# Reading an antibody interface on EutQ

The target was the ethanolamine utilization protein EutQ from Alphaproteobacteria, or possibly one domain of it: MTKTTPARVVPFDQLDFAPRFDYGHMAKVTEVIGGGDGSLLGTGFGRFENAEIPWTVKYDEVLLVLEGEVTVRTAEGDLTAAPRDCIWLPNGTELTYIAESALVFYAIQPTNWAEE

The starting binder was an antibody Fv: VH: QVQLQESGPGLVKPSETLSLTCTVSGGSVSRRLVDWGWIRQPPGKGLEWIGSIFALDTTDYNPSLKSRVTISVDTSKNQFSLKMNSMTAADTAVYYCARSLEPKNPHGLFGEITAFAYWGQGTLVTVSS VL: QSALTQPPSVSGAPGQRVAISCTGSSANVGKGTAVHWYQQLPRTAPKLLIYGDDKRPSGVPDRFSGSQSGTSASLVITGLQPEDEADYFCQSTEPSLKAIVFGTGTKVTVL

In silico complex, binder last:
């Protein structure tokens, strides 16, 4: 069990965005708080550039748009969010993240969704 | 040392259903950050992706085959399987099972690498009367 | 959907450089999804050679390299050796179809 880290400020300017696996040209991601802090709440920032990323959400997810515009395309239609809007994406949602240029804050639960 | 081994019939009659099983050893089929895939190769031809299952629950198929393909996982036997209906001579091929590379530090959003790092040896399936 | 286009064959003498192109479209490689490469020796299963455009798995010699630009990717083999005689396949994805797409394959012949 990872020990819970103490309360602290995580300065945005010190975060290091990294390309996100197969989608590294479309998305760079940086973690703020997650499993390494002993938390089931996973948070971080995502930077999208010319993104079209299909995914089925494996956790409960909220996106807060900070810059630009994000569209989440679902079978029921498009959900478009501008800065300061939030998008709610419950576990199991089939979607595509679409953005020309955007910065988001994400929160997911549980952050250890990929562990058995 | 994950190892994959295909099993199933080498001969299938036209219009019948192909059923193949991939037995996983040296690792678990329950790994959630990998694609478990089926790929085929007609003799002397290139590779064609049939479909994959990711995270035990998300299945994607080649659009040209989607109507007749089903991929499933049996965690109790550490296996995943392919069913393909309505076989024809054009479906004669070597069938491979494969597992994708597992990303390091996968915490956070969407986390897959679709590169197939582990392959079975392949099994020839011939469709003939 | 359409396979990624590769030349059917390329050849080179031992010690030389060969390059294999992998041409897709704006719907796959041109979207900037990662390109992966496989080597297939005769009568064997494919082996992952390059992933994430330019990364080598453990055990792959550094004479193999990959790159991607626009709608195309390239695999380069320097210092060509007789054991490099094989078929080579690229792979990418087409996000709108949630589909994995392989290239048509290239036979490398060592003269």
């Amino acid at each position: 069990m990872t020990k819970t880290t103490p309360a602290r400020v995580v300065p945005f300017d010190q975060l290091d965005f990294a390309p996100r696996f197969d989608y590294g040209h479309m998305a760079k991601v940086t973690e703020v708080i997650g499993g390494g802090d002993g938390s089931l709440l996973g948070t971080g920032f995502g930077r999208f550039e010319n993104a079209e990323i299909p995914w089925t959400v494996k956790y409960d997810e909220v996106l807060l748009v900070l810059e630009g515009e994000v569209t989440v395309r679902t079978a029921e239609g498009d959900l478009t969010a501008a800065p300061r809007d939030c998008i709610w994406l419950p576990n199991g949602t089939e979607l595509t993240y679409i953005a020309e240029s955007a910065l988001v804050f994400y929160a997911i639960q549980p952050t250890n969704w990929a562990e058995e | 040392q994950v190892q994959l081994q295909e099993s199933g019939p080498g001969l299938v009659k036209p219009s019948e259903t192909l059923s193949l099983t991939c037995t996983v050893s040296g690792g678990s089929v329950s790994r959630r950050l990998v694609d478990w895939g089926w790929i085929r190769q007609p003799p002397g031809k290139g590779l064609e992706w049939i479909g994959s299952i990711f995270a035990l629950d998300t299945t994607d198929y080649n659009p040209s085959l989607k109507s007749r393909v089903t991929i499933s996982v049996d965690t109790s036997k550490n296996q995943f399987s392919l069913k393909m209906n309505s076989m024809t001579a054009a479906d004669t091929a070597v069938y491979y099972c494969a597992r994708s590379l597992e990303p390091k530090n996968p915490h956070g959003l969407f986390g897959e690498i679709t590169a197939f790092a582990y392959w079975g040896q392949g099994t020839l399936v011939t469709v003939s009367s | 959907q359409s396979a990624l286009t590769q030349p059917p064959s390329v050849s080179g003498a031992p010690g030389q450089r060969v390059a294999i192109s992998c041409t897709g479209s704006s719907a796959n490689v041109g979207k900037g999804t990662a390109v992966h490469w496989y080597q297939q020796l005769p009568r064997t299963a494919p082996k992952l050679l390059i992933y994430g455009d330019d990364k080598r798995p453990s055990g792959v010699p550094d004479r193999f390299s990959g790159s991607q630009s626009g709608t195309s990717a390239s695999l380069v083999i320097t210092g060509l050796q007789p054991e490099d005689e094989a078929d080579y396949f690229c792979q990418s994805t087409e996000p709108s179809l949630k589909a994995i797409v392989f290239g048509t394959g290239t036979k490398v012949t060592v003269l």

The site spanned a loop of the target at R20–Y23, strand residues including F48, W55 and Y106, and the tail around W113. Heavy-chain CDR-H3 lay across its middle, CDR-H2 met target K58, and CDR-H1 reached the tail. The light chain met target D22, H25, E52 and P54. Residues are numbered sequentially along each chain, without an antibody numbering scheme.

All structures and binding effects described here were computed, not measured. Each mutant was built on the current lead, initially the starting Fv, and compared with it.

## CDR-H2 and the middle of CDR-H3

Heavy-chain A55E with I113T was predicted to destabilize the complex severely. A55 in CDR-H2 had rested against target K58, and I113 in CDR-H3 against target F21. Threonine offers an aromatic ring less nonpolar surface than isoleucine does, and glutamate needs more room than alanine. Either might have mattered, but the mutant had no reliable pose from which to judge.

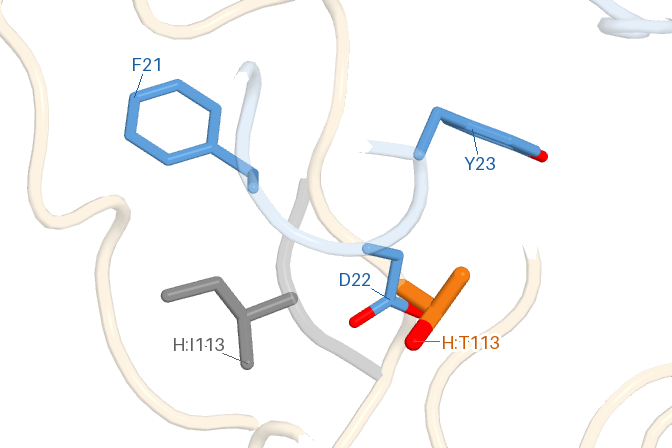
Heavy-chain I113T overlaid on the earlier pose near target F21, D22 and Y23, with the old side chain gray, the new one orange and target residues blue. Each close-up shows one of several predicted models, with close polar atoms joined by dashes; the description keeps to bonds found in a majority of the models.

The heavy-chain F54L and F110S mutant ranked far worse, and its placement was also uncertain. F54 had packed against target W55 and K58. F110 had occupied a largely hydrophobic pocket formed by target R20, A27, F48, I53, W55 and Y97. A small, polar serine would probably leave that pocket unfilled, although its effect could not be separated from that of F54L.

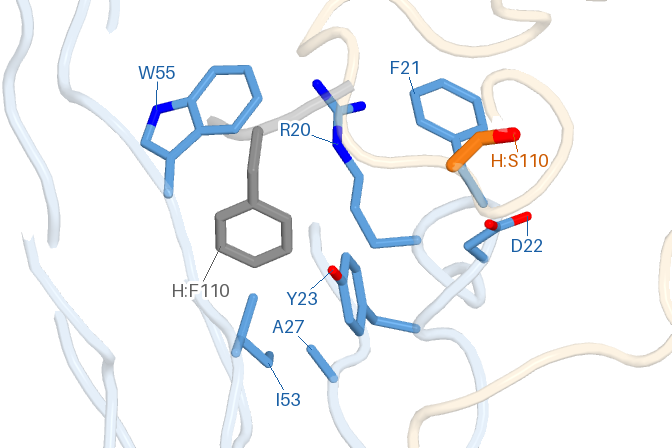
Heavy-chain F110S overlaid on the earlier pose among target R20, Y23, A27, I53 and W55.

Combining heavy-chain T58D and F110K was expected to give a much weaker binder. No dependable pose emerged. T58 had hydrogen-bonded to target K58, which an aspartate might in principle also do. Lysine at 110, however, would bring a positive charge into a greasy pocket beside target R20, making it the likelier cause.

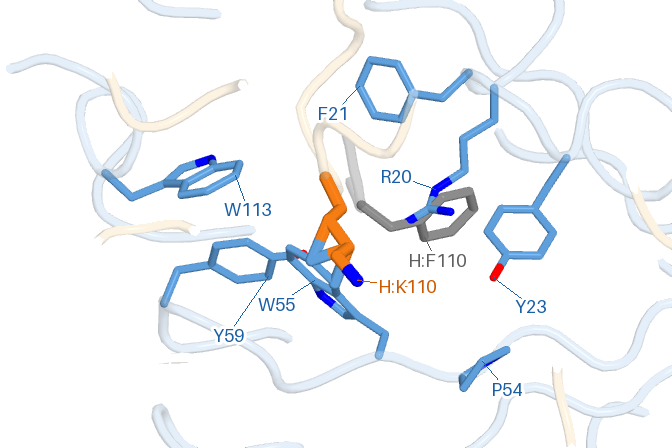
Heavy-chain F110K with target R20, F21, Y23, W55 and Y59.

Heavy-chain T58H with light-chain D53Q ranked worse. In CDR-L2, Q53 kept the hydrogen bond to target H25. The histidine lost threonine's bond to target K58 and only grazed target T56 and E94. Heavy-chain A55 also left K58 and L109 left target Y59, while P106 gained contact with target F21. The pattern suggested that a bulky ring fitted poorly at heavy-chain 58.

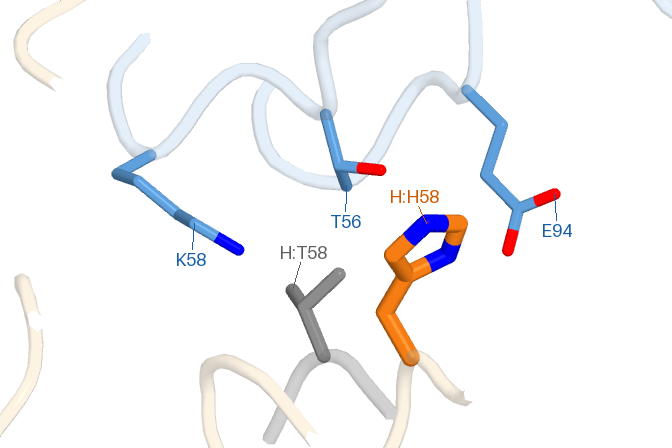
Heavy-chain T58H beside target T56, K58 and E94.

Heavy-chain F54L, now paired with light-chain T93A, was predicted to destabilize the complex. Neither new residue held a steady contact, but T93 in CDR-L3 had merely brushed target D22, whereas F54 had packed on target W55 and K58. Heavy-chain A55 and T58 lost K58 too, and L109 lost target Y59. The phenylalanine ring may therefore have helped seat the whole CDR-H2 loop.

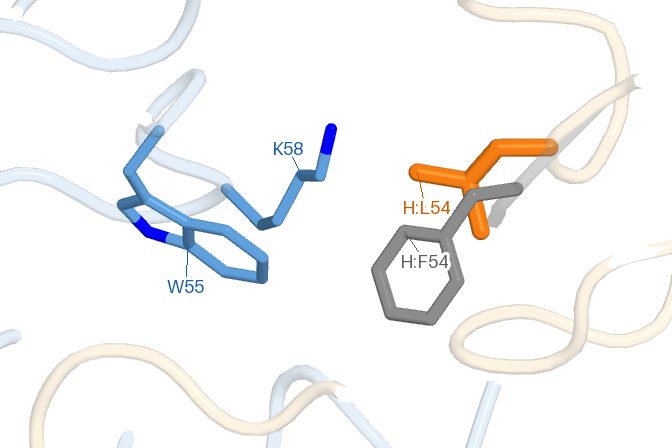
Heavy-chain F54L beside target W55 and K58.

## CDR-H3 and the neighboring loops

The heavy-chain G108Q and E112V mutant ranked better and became the current lead. G108 had offered only a backbone hydrogen bond to target W113. Glutamine hydrogen-bonded to target E31 and Y106 and packed against both, as well as G42 and I108. V112 kept the backbone pairing with target D22 while removing a negative charge near that aspartate. Either substitution could have outweighed the lost contacts, which were heavy-chain A55 with target K58 and the backbone bonds from P106 and H107 to target R20.

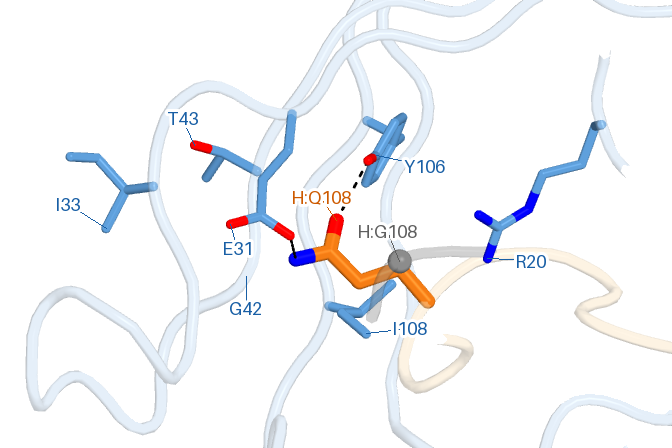
Heavy-chain G108Q among target R20, E31, G42, Y106 and I108.

Light-chain K98Y alone was expected to make a much weaker binder. Both side chains at this CDR-L3 position packed against target P54. The mutant even added contacts from heavy-chain R32, P106 and V112 to target W113, A114 and W55, respectively. The contacts did not explain the large decline.

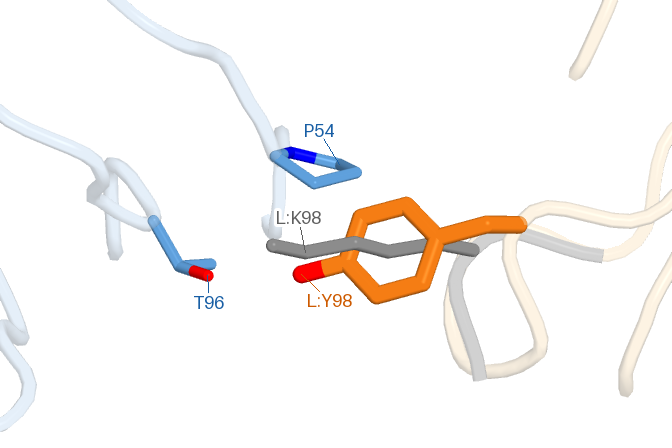
Light-chain K98Y near target P54 and T96.

Heavy-chain H107D with the reversion Q108G ranked worse. H107 had packed on target T111 and bonded through its backbone to target W113. Aspartate kept the T111 contact and bonded to the backbone of target G35, but sat near the like charge of target E31. Glycine gave up all of glutamine's side-chain contacts and made a backbone bond to target Y59. Although heavy-chain V112 gained contact with target W55, losing the glutamine plausibly cost more.

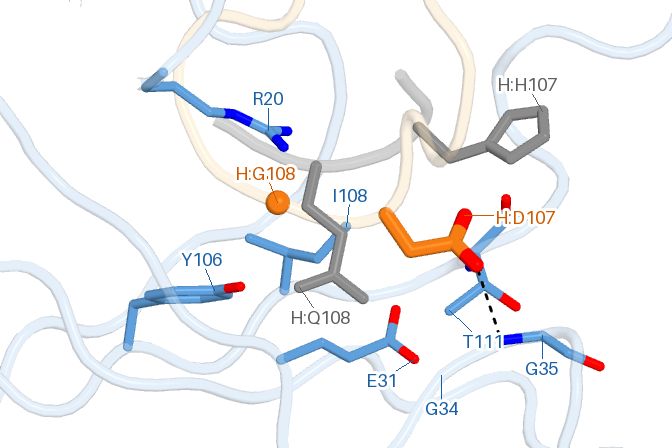
Heavy-chain H107D and Q108G near target E31, G35, Y106, I108 and T111.

A large destabilization was predicted for heavy-chain F54I with light-chain P95A. Like leucine, isoleucine failed to hold target W55 and K58, and heavy-chain T58 again lost its hydrogen bond. Heavy-chain R32 also left target A114. In CDR-L3, alanine only skimmed target P54, where proline had packed. Both flanks thus appeared to loosen, and the two aliphatic replacements at heavy-chain 54 pointed to a preference for the aromatic ring.

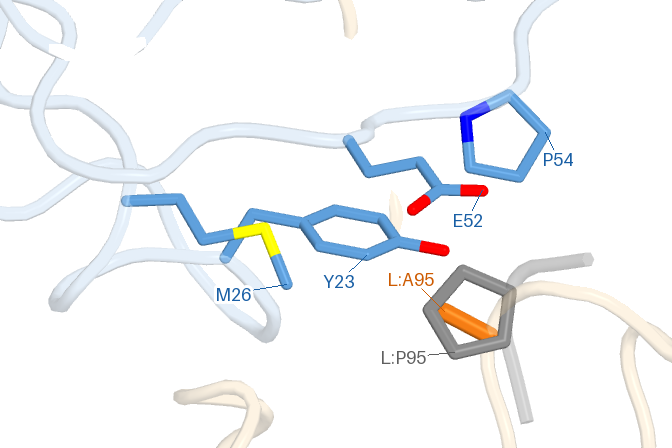
Light-chain P95A near target Y23, E52 and P54.

Heavy-chain S30D with K104Y ranked worse. Before and after substitution, position 30 in CDR-H1 scarcely reached target E116, and position 104 in CDR-H3 scarcely reached target F21. Making the binder more negative near an acidic tail may have been unfavorable, but the contacts showed no clear cause.

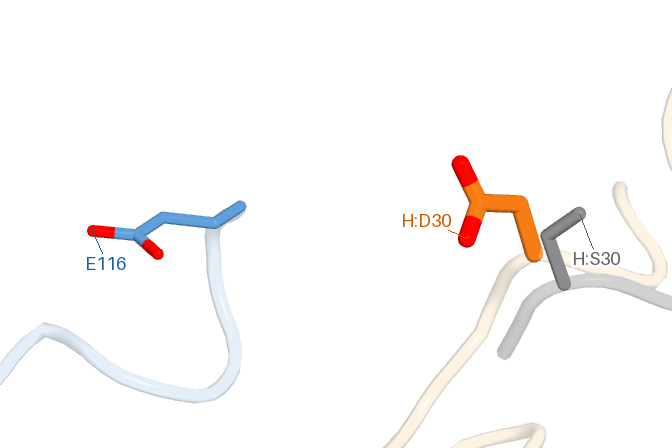
Heavy-chain S30D near target E116.

Heavy-chain F110W was predicted to leave the stability of the complex essentially unchanged, and the current lead was retained. Tryptophan kept most of phenylalanine's pocket contacts, exchanged target Y23 for V29, and made a backbone bond to target R20. The pocket evidently accommodated a larger aromatic ring without rewarding it.

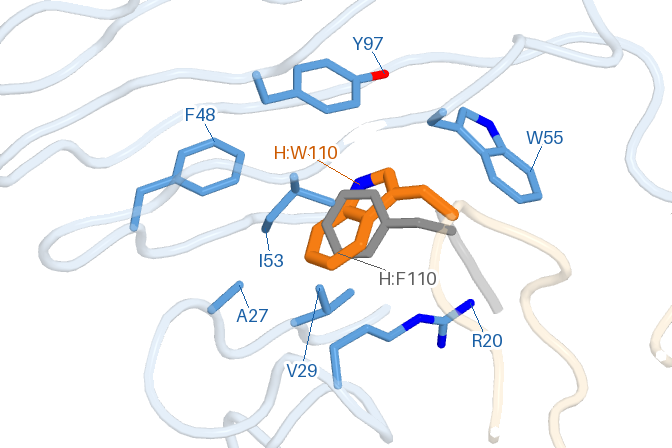
Heavy-chain F110W among target R20, A27, V29, F48, I53, W55 and Y97.

Heavy-chain V112I with light-chain G32K ranked far worse and could not be placed with confidence. V112 had paired its backbone with target D22, which isoleucine should also permit. G32 in CDR-L1 had lain just within reach of target D22, H25 and M26. A long lysine there may have crowded the target or distorted the loop, though neither substitution was tested alone.

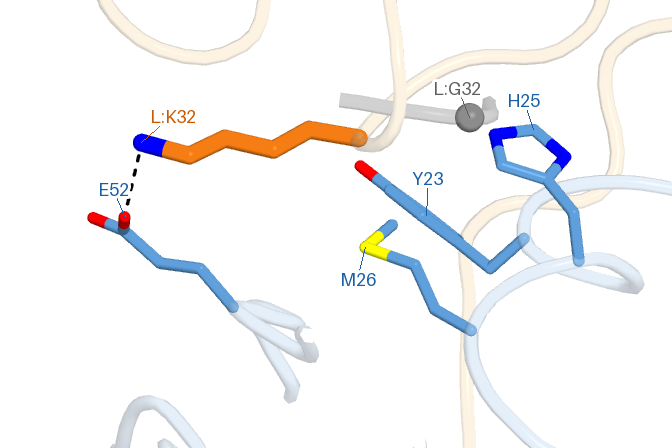
Light-chain G32K near target Y23, H25, M26 and E52.

## The target's tail and the tip of CDR-H3

Heavy-chain R32K was predicted to stabilize the complex and was carried forward. Lysine packed against target W113 and A114 as arginine had, and preserved the positive charge near the acidic tail. The only added contact was between heavy-chain H107 and target E31. The gain belonged to this single substitution, but the contacts gave little account of it.

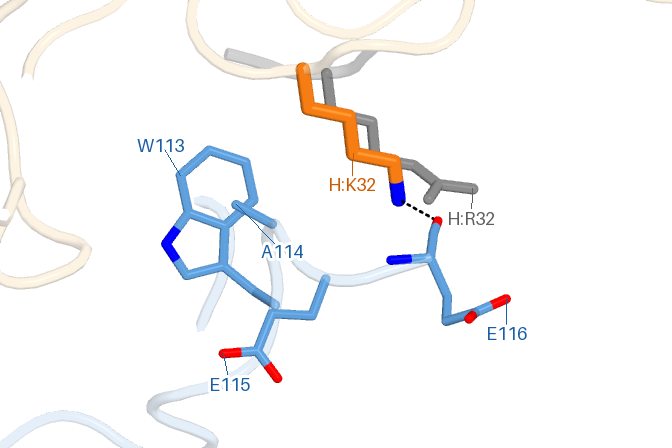
Heavy-chain R32K beside target W113, A114, E115 and E116.

Heavy-chain H107E with G111P was expected to be a stronger binder, and it became the current lead. Histidine had packed on target E31. Glutamate instead bonded to the backbone of target G35 and packed on T111, despite the nearby charge of E31. Proline packed against target W55, which glycine had only brushed, and may have stiffened the loop.

Elsewhere, heavy-chain F54 regained target K58, and N105 and P106 made backbone bonds to target R20 and W113, respectively. Heavy-chain K32 and Q108 lost contacts with W113, and L109 with target I108. Since aspartate at 107 had made similar contacts in a mutant that ranked worse, the acid alone could not be credited.

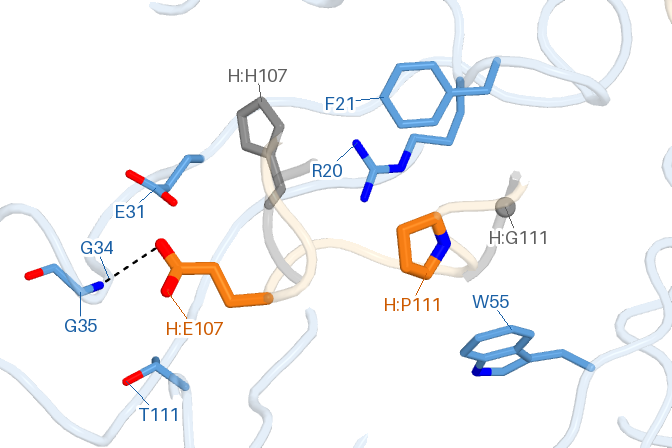
Heavy-chain H107E and G111P with target E31, G35, W55 and T111.

The heavy-chain T58M and E107M mutant ranked worse. M58 replaced the hydrogen bond to target K58 with packing on target W55, T56 and K58. M107 removed the like-charge pairing but gave up target G35 and T111, making only a backbone bond to W113. Heavy-chain Q108 gained bonds to target E31 and I33, while the recently added contacts of F54, N105 and P106 disappeared. Nonpolar bulk seemed a poor exchange for these polar interactions.

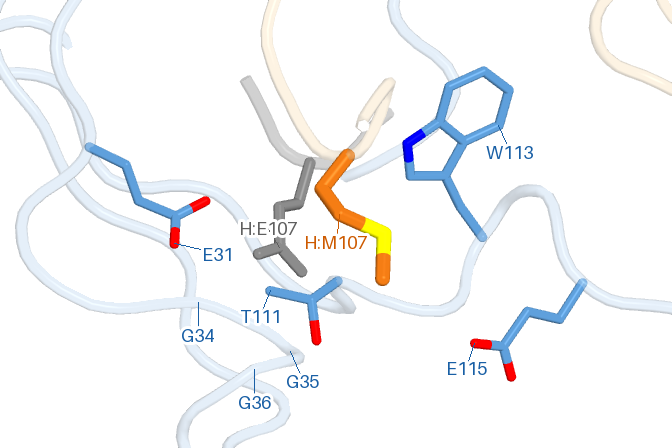
Heavy-chain E107M near target E31, G35, T111 and W113.

Heavy-chain E107H with V112P was predicted to destabilize the complex greatly. Histidine returned to target E31 and left G35 and T111. Proline kept contact with target W55 but lost Y23 and the backbone pairing with D22. Heavy-chain F110 lost target W55, despite small gains for it and its neighbors L109 and P111. Histidine had been tolerated in earlier leads, so the likelier cause was proline, which has no backbone NH to donate.

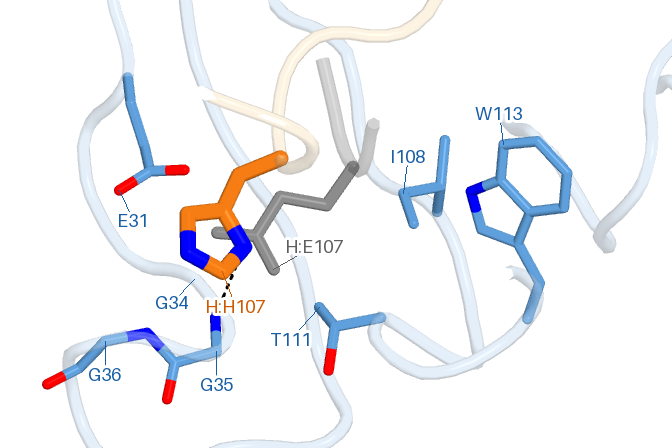
Heavy-chain E107H near target E31, G35, T111 and W113.

## What the EutQ site favors

The best design carried heavy-chain R32K, H107E, G108Q, G111P and E112V, with the light chain unchanged. It ranked far better than the start, and its interface was modelled with confidence: VH: QVQLQESGPGLVKPSETLSLTCTVSGGSVSRKLVDWGWIRQPPGKGLEWIGSIFALDTTDYNPSLKSRVTISVDTSKNQFSLKMNSMTAADTAVYYCARSLEPKNPEQLFPVITAFAYWGQGTLVTVSS VL: QSALTQPPSVSGAPGQRVAISCTGSSANVGKGTAVHWYQQLPRTAPKLLIYGDDKRPSGVPDRFSGSQSGTSASLVITGLQPEDEADYFCQSTEPSLKAIVFGTGTKVTVL

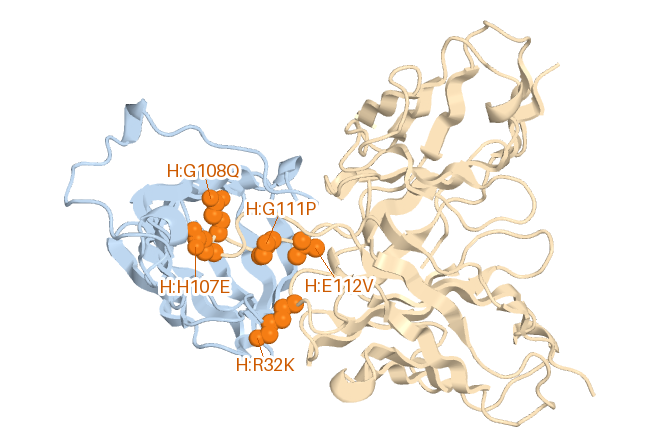
The final complex, with the target pale blue, the binder pale orange and the side chains that differ from the start shown as orange spheres.

The predictions favored an aromatic residue, phenylalanine or tryptophan, at heavy-chain 110, in the pocket lined by target F48, I53, W55 and Y97. Around it they favored heavy-chain P111 against target W55 and V112 with its backbone paired to target D22. Heavy-chain Q108 ended up bonded to target R20 and packed on V29 and Y106, while E107 reached target G35. These four residues arrived in pairs, so their individual contributions remained uncertain.

On the flanks, the favored design kept aromatic F54, acidic D57 and small, polar T58 of the heavy chain around target K58, with nonpolar I113 on target F21. It had lysine at heavy-chain 32 beside the tail. Light-chain P95 and K98 covered target P54, and light-chain K31 formed a salt bridge with target E52.

The clearest substitution to avoid was light-chain K98Y. Paired substitutions also argued against serine or lysine at heavy-chain 110, aliphatic residues at 54, bulky ones at 58 and proline at 112, and against lysine at light-chain 32. Added contacts alone did not ensure stronger predicted binding.